Editing a minibinder against a ribonuclease P protein

Target, the ribonuclease P protein component from an Actinomycetes bacterium: MLPRHNRIVEPGDFRQVVRRGDKRVTAHLIVYRCPSELVRVGVIVTAKCGNAVVRNTLRRRTRAITRTLIDGGSLTGDVIFRFRCEGSVPSFIELKSEIDDAVSAWSRP

Starting minibinder, 65 residues: MIEQLSPEARAFLRELSPLFERGELVIFPKDKRGRPVEIDTPEELVAFLLENEEEMLEFLRFLRQ

This is the structural model for those sequences.
Amino acid sequence: MLPRHNRIVEPGDFRQVVRRGDKRVTAHLIVYRCPSELVRVGVIVTAKCGNAVVRNTLRRRTRAITRTLIDGGSLTGDVIFRFRCEGSVPSFIELKSEIDDAVSAWSRP
Amino acid sequence: MIEQLSPEARAFLRELSPLFERGELVIFPKDKRGRPVEIDTPEELVAFLLENEEEMLEFLRFLRQ
């Protein structure tokens, strides 16, 4: 019997826990997906992405894009969008393209 | 009210509250009727957990990664 390492990370290091699996890195995002009968989306936008106005814009755009995909049946399961914001903030077109690409890679059950 | 949540739910609430307060996290679940819900404050998370604890805990465990 081989032990499996499924340790929960310490509570104070929530965002540093990375489980191997359905992870896709784009120019501006890290996208995580887990199959689920429910559809739940989380968006993480750190202070590196800008002030509160910029962060709110990114969250609203991500919500709008994902809602269209959910309504169209292209997005199922649990998805986390973590913004990387490494030097630049994505335009709406870049954000949509990156989300569309990530989601189409996981369209299969 | 928060006392009615499981220990696991309370731990998540404590861990995630600063992220909500700084505007760094928002969660868009659907409730049991399939209606979209937006959670961007600790109080909204509590309210959702009271109605949907088990399903939300599953998502929060995934979010933690």

All structures and binding outcomes here were computed, and none was measured in an assay.

The site centred on a target strand running from V39 to I44. Binder E24, V26 and F28 lay alongside it, making backbone hydrogen bonds with target V45, V43 and V41, respectively. On one side, a target helix presented R55, R59 and R63 to the binder. On the other, the binder's third helix rested F59, F62 and L63 on the target's sheet.

Each mutant was made from the best design so far, called the parent sequence, and compared with it. Edits always refer to binder residues.

The first mutant combined E15F and E55A. Binding-wise, it was predicted to be impaired. In the parent sequence, E15 on the first helix had no steady target contact, while E55 on the third lay against target L38 and hydrogen-bonded with target R40 through a backbone group. The mutant could not be placed reliably. Alanine may have been too short to maintain those contacts, but neither edit was tested alone.

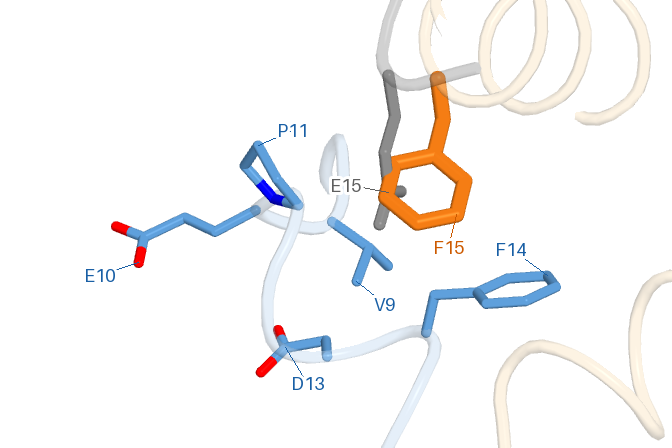
E15F with target V9, E10, P11, D13 and F14, showing the old side chain in gray, the new one in orange and target residues in blue. Each close-up shows one of several predicted models, with close polar atoms joined by dashes; the description keeps to bonds found in a majority of the models.

Following E15I and F62L, the modelled complex was less stable. Binder F62 had covered target Y32, R33, C34, D78, V79 and I80, a patch spanning two strands. Leucine kept the hydrophobic character but lacked the broad ring, which may have mattered in this background. With no dependable arrangement for the mutant, the part played by E15I stayed unknown.

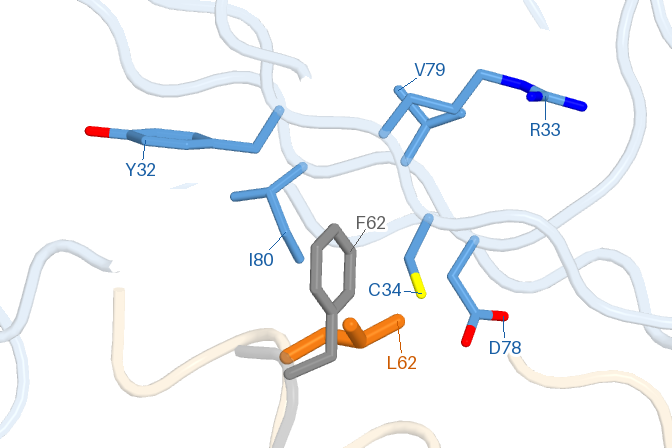
F62L, overlaid on the earlier design's pose, with target Y32, C34, D78 and I80.

In silico, the affinity of the L25F and F62Y mutant declined relative to the parent sequence. Binder L25, on the first strand, had only grazed target V43 and I44. Both edits added bulk, and tyrosine brought a hydroxyl to the ring that lay on the target's sheet. Crowding was a possible cause, though the new contacts were unresolved.

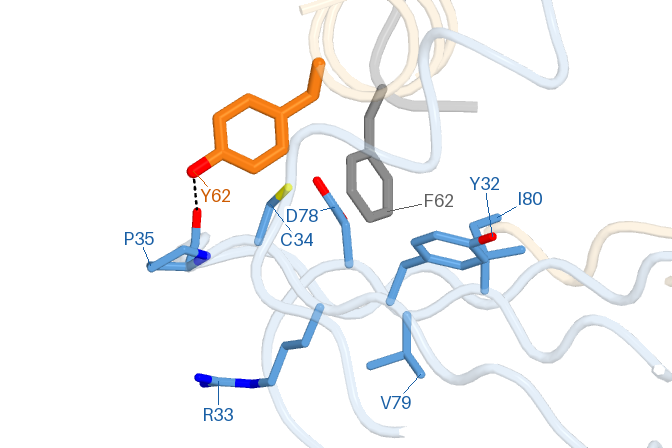
F62Y with target Y32, C34, P35, D78 and I80.

Next came F28W with E55W. The computed verdict was an impaired binder. Binder F28 had paired its backbone with target V41 and fitted its ring against target V41, V43 and R63, while binder E55 lay beside target L38. No clear binding mode emerged. Tryptophan, the largest side chain, may have been too much for either space.

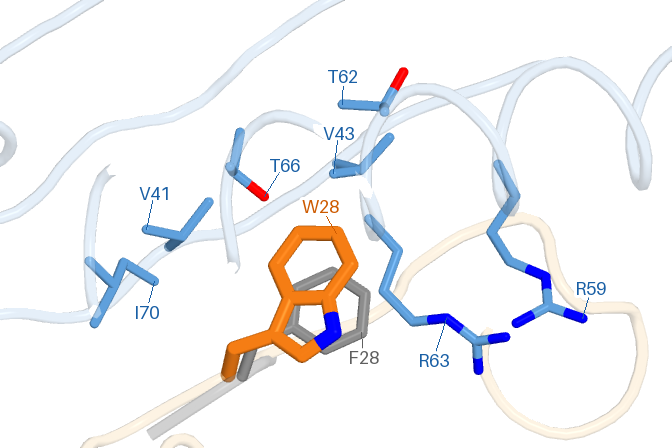
F28W with target V41, V43, R59, R63 and T66.

Together, E38P and L60I lowered predicted binding. Binder E38, on the second strand, had formed a salt bridge with target R63, whereas binder L60 had no lasting target contact. Proline removed both the negative charge and a backbone NH, and it generally suits strands poorly. That offered a plausible explanation, but the mutant's position was uncertain and L60I could have contributed.

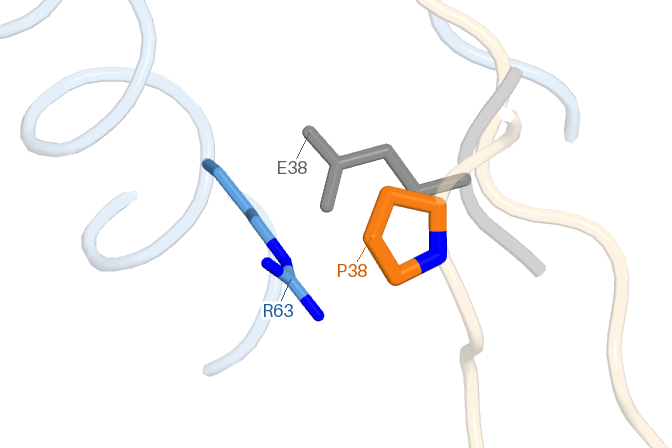
E38P, overlaid on the earlier design's pose, with target R63.

According to the prediction, the E38D and F59Q mutant bound worse than the parent sequence. Aspartate kept the charge that had paired with target R63, but shortened its reach. Glutamine put a polar amide where binder F59 had pressed against target R40, V41, D78 and I80. Either change might have loosened the interface, which the model no longer defined well.

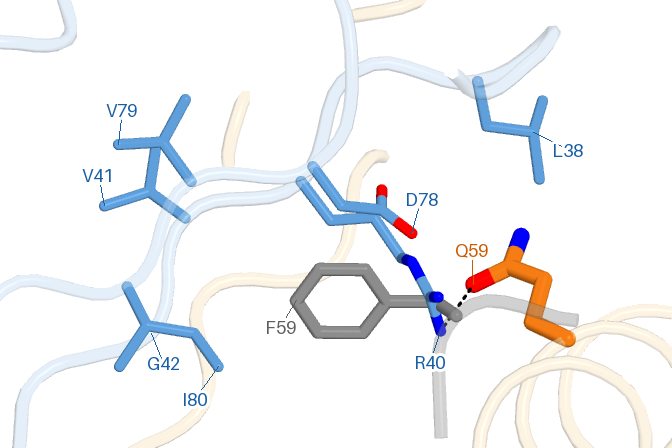
F59Q with target R40, V41, D78 and I80.

With G23I and I27M, predicted binding was impaired. Binder G23 sat in the loop before the first strand, its backbone hydrogen-bonded to target R59, and binder I27 only brushed target V41 and G42. Glycine can adopt backbone angles that isoleucine resists, so the loop may have been strained. There was no trustworthy complex against which to check this.

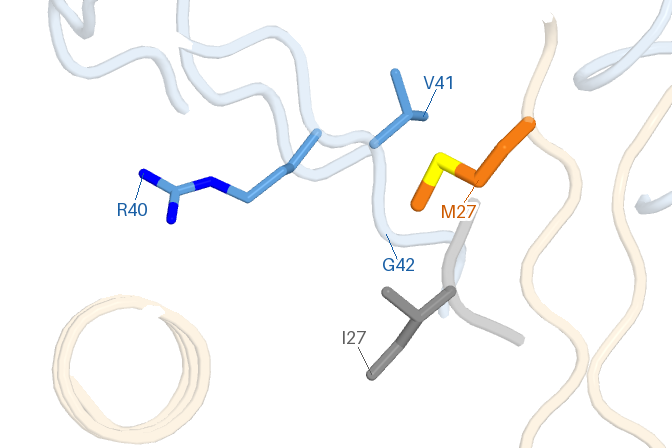
I27M, overlaid on the earlier design's pose, with target R40, V41 and G42.

Following F28P and E58Q, the complex was predicted to be less stable. Binder F28 had been part of the strand pairing with target V41, and binder E58 had made a salt bridge with target R40. Proline cannot donate a backbone hydrogen bond and glutamine carries no charge, so both interactions may have suffered. The mutant found no convincing place on the target.

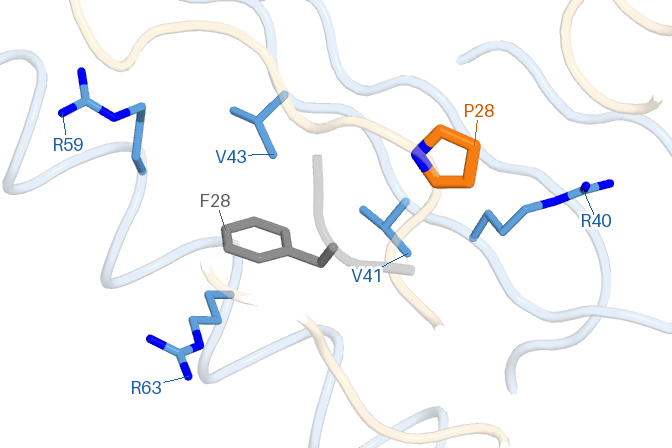
F28P, overlaid on the earlier design's pose, with target V41, V43 and R63.

For E24D alone, computed affinity fell below that of the parent sequence. In the binder's loop, E24 had made a backbone hydrogen bond with target V45 and leaned on target V45 and T46. The aspartate's contacts could not be established. Since the charge was conserved, side-chain length or backbone preference seemed the likelier cause.

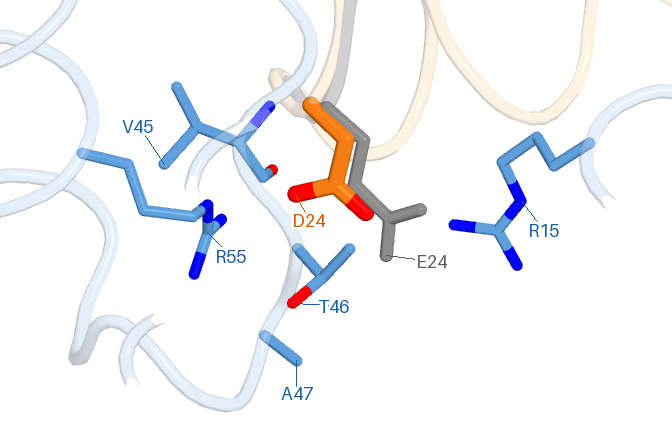
E24D, overlaid on the earlier design's pose, with target V45, T46, A47 and R55.

The next mutant carried F28I and F62K, and the predicted verdict was an impaired binder. It lost an aromatic ring on each side of the paired strands, one beside target V43 and R63 and the other over target C34 and I80. Lysine might in principle have paired with target D78, but the geometry was too doubtful to tell, and the loss could not be assigned to either edit.

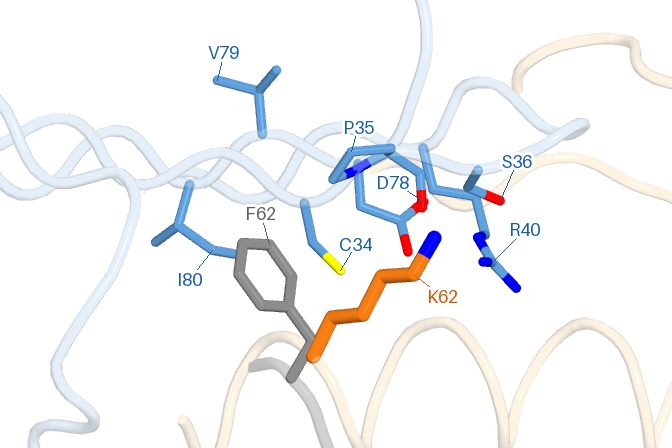
F62K, overlaid on the earlier design's pose, with target C34, R40, D78 and I80.

F59Y with Q65M lowered modelled binding. Q65, at the binder's end, had made only glancing contact with target Y32, while binder F59 was set against target R40, V41, D78 and I80. A hydroxyl added to an enclosed ring needs room and a hydrogen-bond partner, and may have lacked them here. The mutant's placement was too uncertain to confirm that.

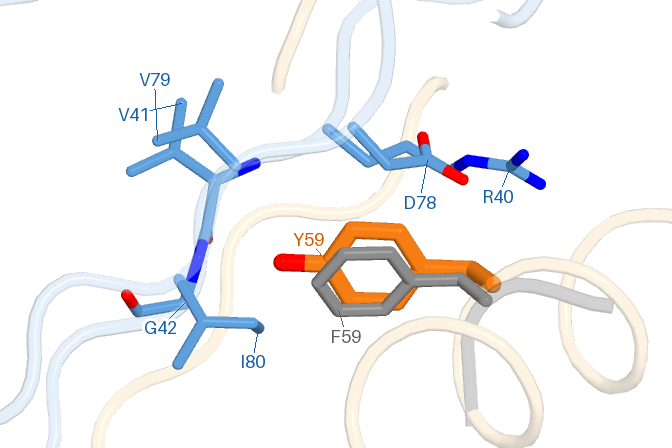
F59Y, overlaid on the earlier design's pose, with target R40, V41, D78 and I80.

On its own, F62I was predicted to bind the target worse than the parent sequence. The flat ring over the target's Y32 to C34 and D78 to I80 segments became a smaller, branched side chain, and the model no longer settled on a complex. The starting interface apparently depended on that broad coverage.

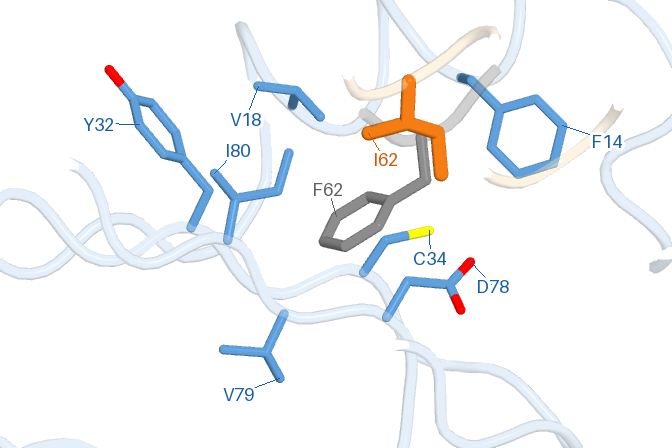
F62I with target Y32, C34, D78, V79 and I80.

Binding-wise, the I27M and F59V mutant was computed to be impaired. Binder I27 had contributed little direct contact, whereas valine at 59 was probably too short to span target R40 and I80 as phenylalanine had. No reliable new contacts were available to separate the two effects. The starting design remained the parent sequence.

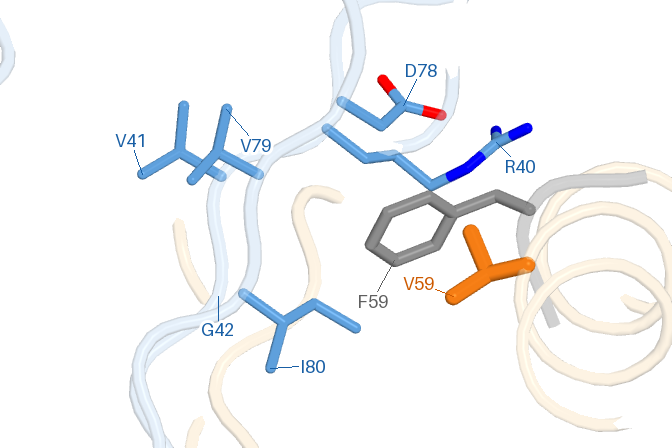
F59V with target R40, V41, G42, D78 and I80.

Following R64M, the predicted complex was far more stable. Binder R64, near the end of the third helix, had held no steady target contact, but methionine settled against target L2. A flexible, nonpolar side chain suits a leucine neighbour, and removing a positive charge may also have helped against this arginine-rich target.

The effects spread beyond the edited position. Binder L19 also reached target L2, and binder E58 gained packing and a backbone hydrogen bond with target R19, while binder F62 lost contact with target V79. The gain belonged to R64M, though perhaps not to its own contact alone. This mutant became the parent sequence.

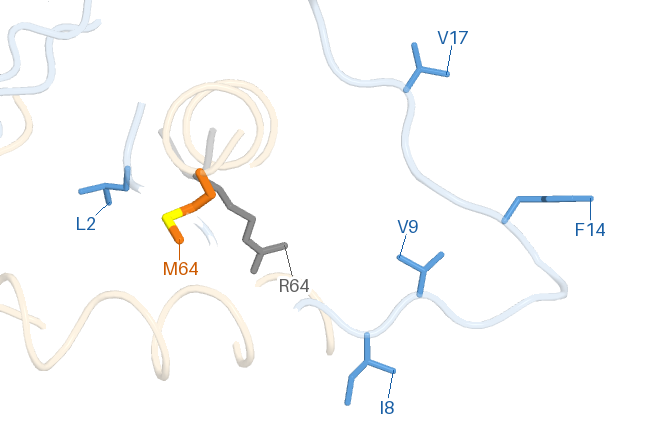
R64M with target L2, I8, V9, F14 and V17.

Here L19F lowered predicted binding sharply. Binder L19, on the first helix, had been touching target L2, and with phenylalanine there the binder could not be positioned with any certainty. The larger, more rigid side chain may have crowded that contact or disturbed the binder's own fold. The edit was dropped.

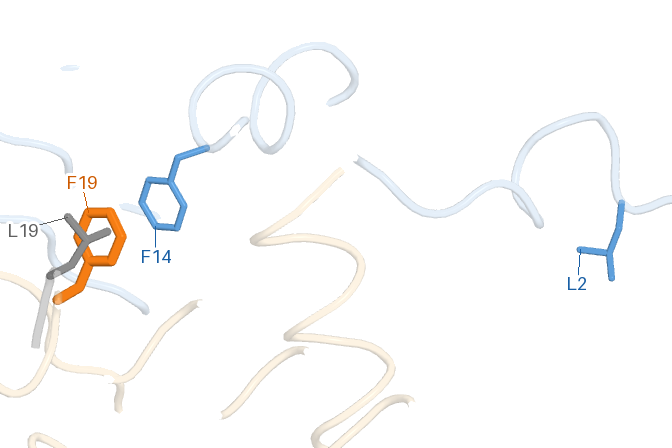
L19F with target L2 and F14.

According to the prediction, the P29V and P36I mutant bound better than the parent sequence. On the binder's first strand, P29 had scarcely reached target V39 and R40, whereas valine rested against R40. On the second strand, P36 had contacted target R67, and isoleucine kept that contact while adding target I70.

Binder K30 gained packing and a backbone hydrogen bond with target V39, lengthening the strand pairing, and binder L63 met target I44 as it had at the start. The contacts of binder L19 with target L2 and binder E58 with target R19 were lost. Valine and isoleucine favor strand conformations, so replacing the prolines plausibly made the binder's strands more regular. Both edits were carried forward, their separate shares unknown.

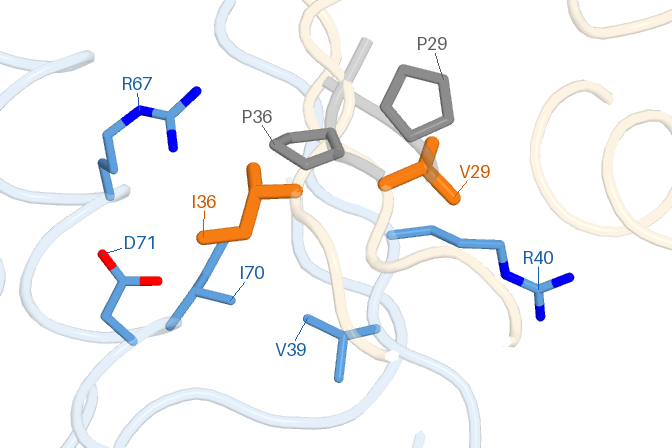
P36I and P29V with target V39, R40, R67, I70 and D71.

F62I was then tried in this new background. In silico, its affinity was about on par with the parent sequence. Phenylalanine had touched target Y32, R33, C34, D78 and I80, and isoleucine retained only C34 and D78. The same edit had been harmful in the starting design, which suggested that the intervening edits had made the interface less reliant on this ring. The parent sequence kept F62.

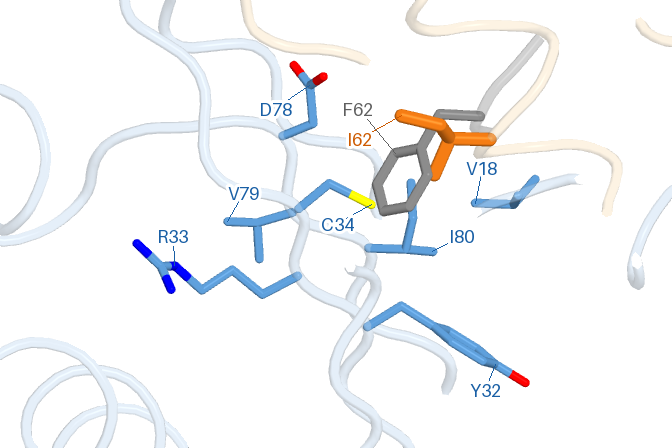
F62I with target Y32, R33, C34, D78 and I80.

For V26L with F28I, the computed verdict was an improved binder. Both first-strand positions kept their backbone hydrogen bonds, to target V43 and V41 respectively. Binder V26 had lain against target V43 and R59, while leucine lay against V43 and R63. Binder F28 had by now been touching target V41, V43, R63 and T66, and isoleucine kept side-chain contact with only R63 and T66.

The two positions faced the same side of the strand, so enlarging one while shrinking the other may have improved their joint fit. The contacts alone did not explain the gain. The pair entered the parent sequence together.

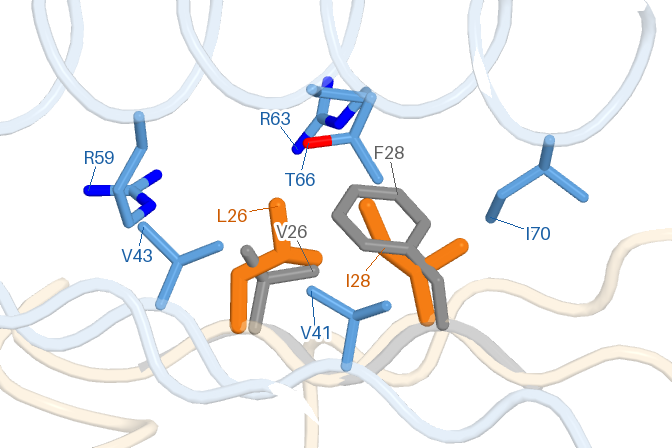
F28I and V26L with target V41, V43, R59, R63 and T66.

G23Y and F59R together lowered predicted binding by a wide margin. Binder G23 had hydrogen-bonded through its backbone to target R59, and binder F59 had rested on target R40, V41 and D78. Tyrosine may have strained the loop, and arginine may have been repelled by target R40 despite the nearby D78. No credible bound structure resulted, and neither edit was kept.

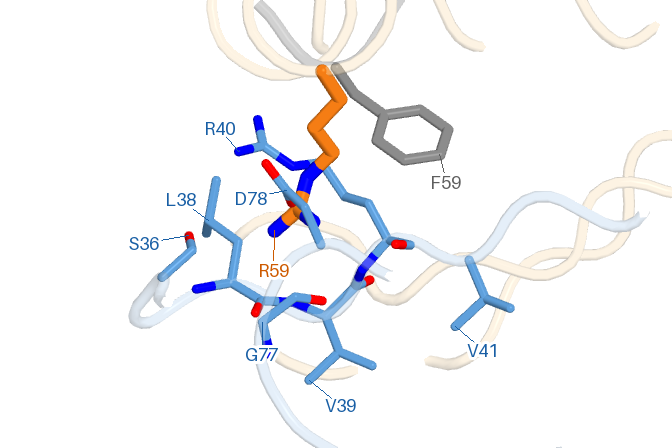
F59R, overlaid on the earlier design's pose, with target L38, R40, V41 and D78.

The best design overall carried V26L, F28I, P29V, P36I and R64M. It was predicted to bind far better than the starting design, with a confidently modelled interface.

Final sequence: MIEQLSPEARAFLRELSPLFERGELLIIVKDKRGRIVEIDTPEELVAFLLENEEEMLEFLRFLMQ

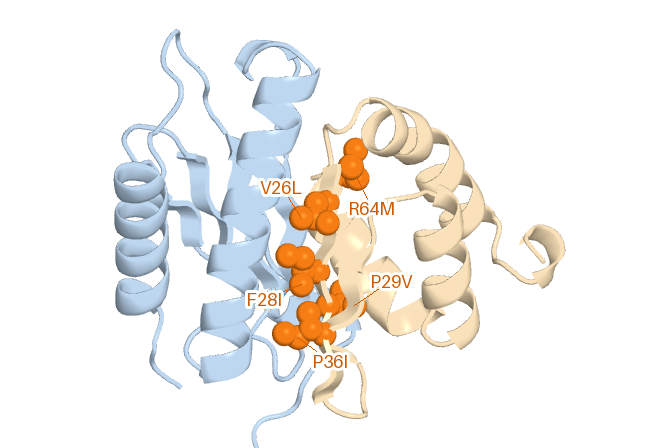
The whole final complex, with the target in pale blue, the binder in pale orange and the side chains that differ from the start as orange spheres.

Against this target, the predictions favored a binder that extended the sheet, with binder E24, L26, I28 and K30 pairing their backbones with target V45, V43, V41 and V39. Aliphatic side chains suited the binder's strands. L26 and I28, as a pair, lay against target V43, R63 and T66, and V29 and I36, also as a pair, did better than prolines beside target R40, R67 and I70. Acidic residues complemented the target's arginines, with binder E38 bridging to target R63 and R67, binder D40 to target R63, and binder E58 to target R40.

On the binder's third helix, the predictions favored hydrophobic F59, F62 and L63 over the target's sheet, although position 62 tolerated isoleucine once the interface had improved. Methionine in place of arginine at 64 gave the one large gain, but its contact with target L2 was not a steady part of the final interface, so the reason remained uncertain.

The clearest binder edits to avoid were E24D, L19F and, in the starting background, F62I, each unfavorable alone. On the weaker evidence of paired edits, the predictions also favored keeping G23 and F59, leaving the interface glutamates intact, and avoiding tryptophan at 28 or new prolines in the strands.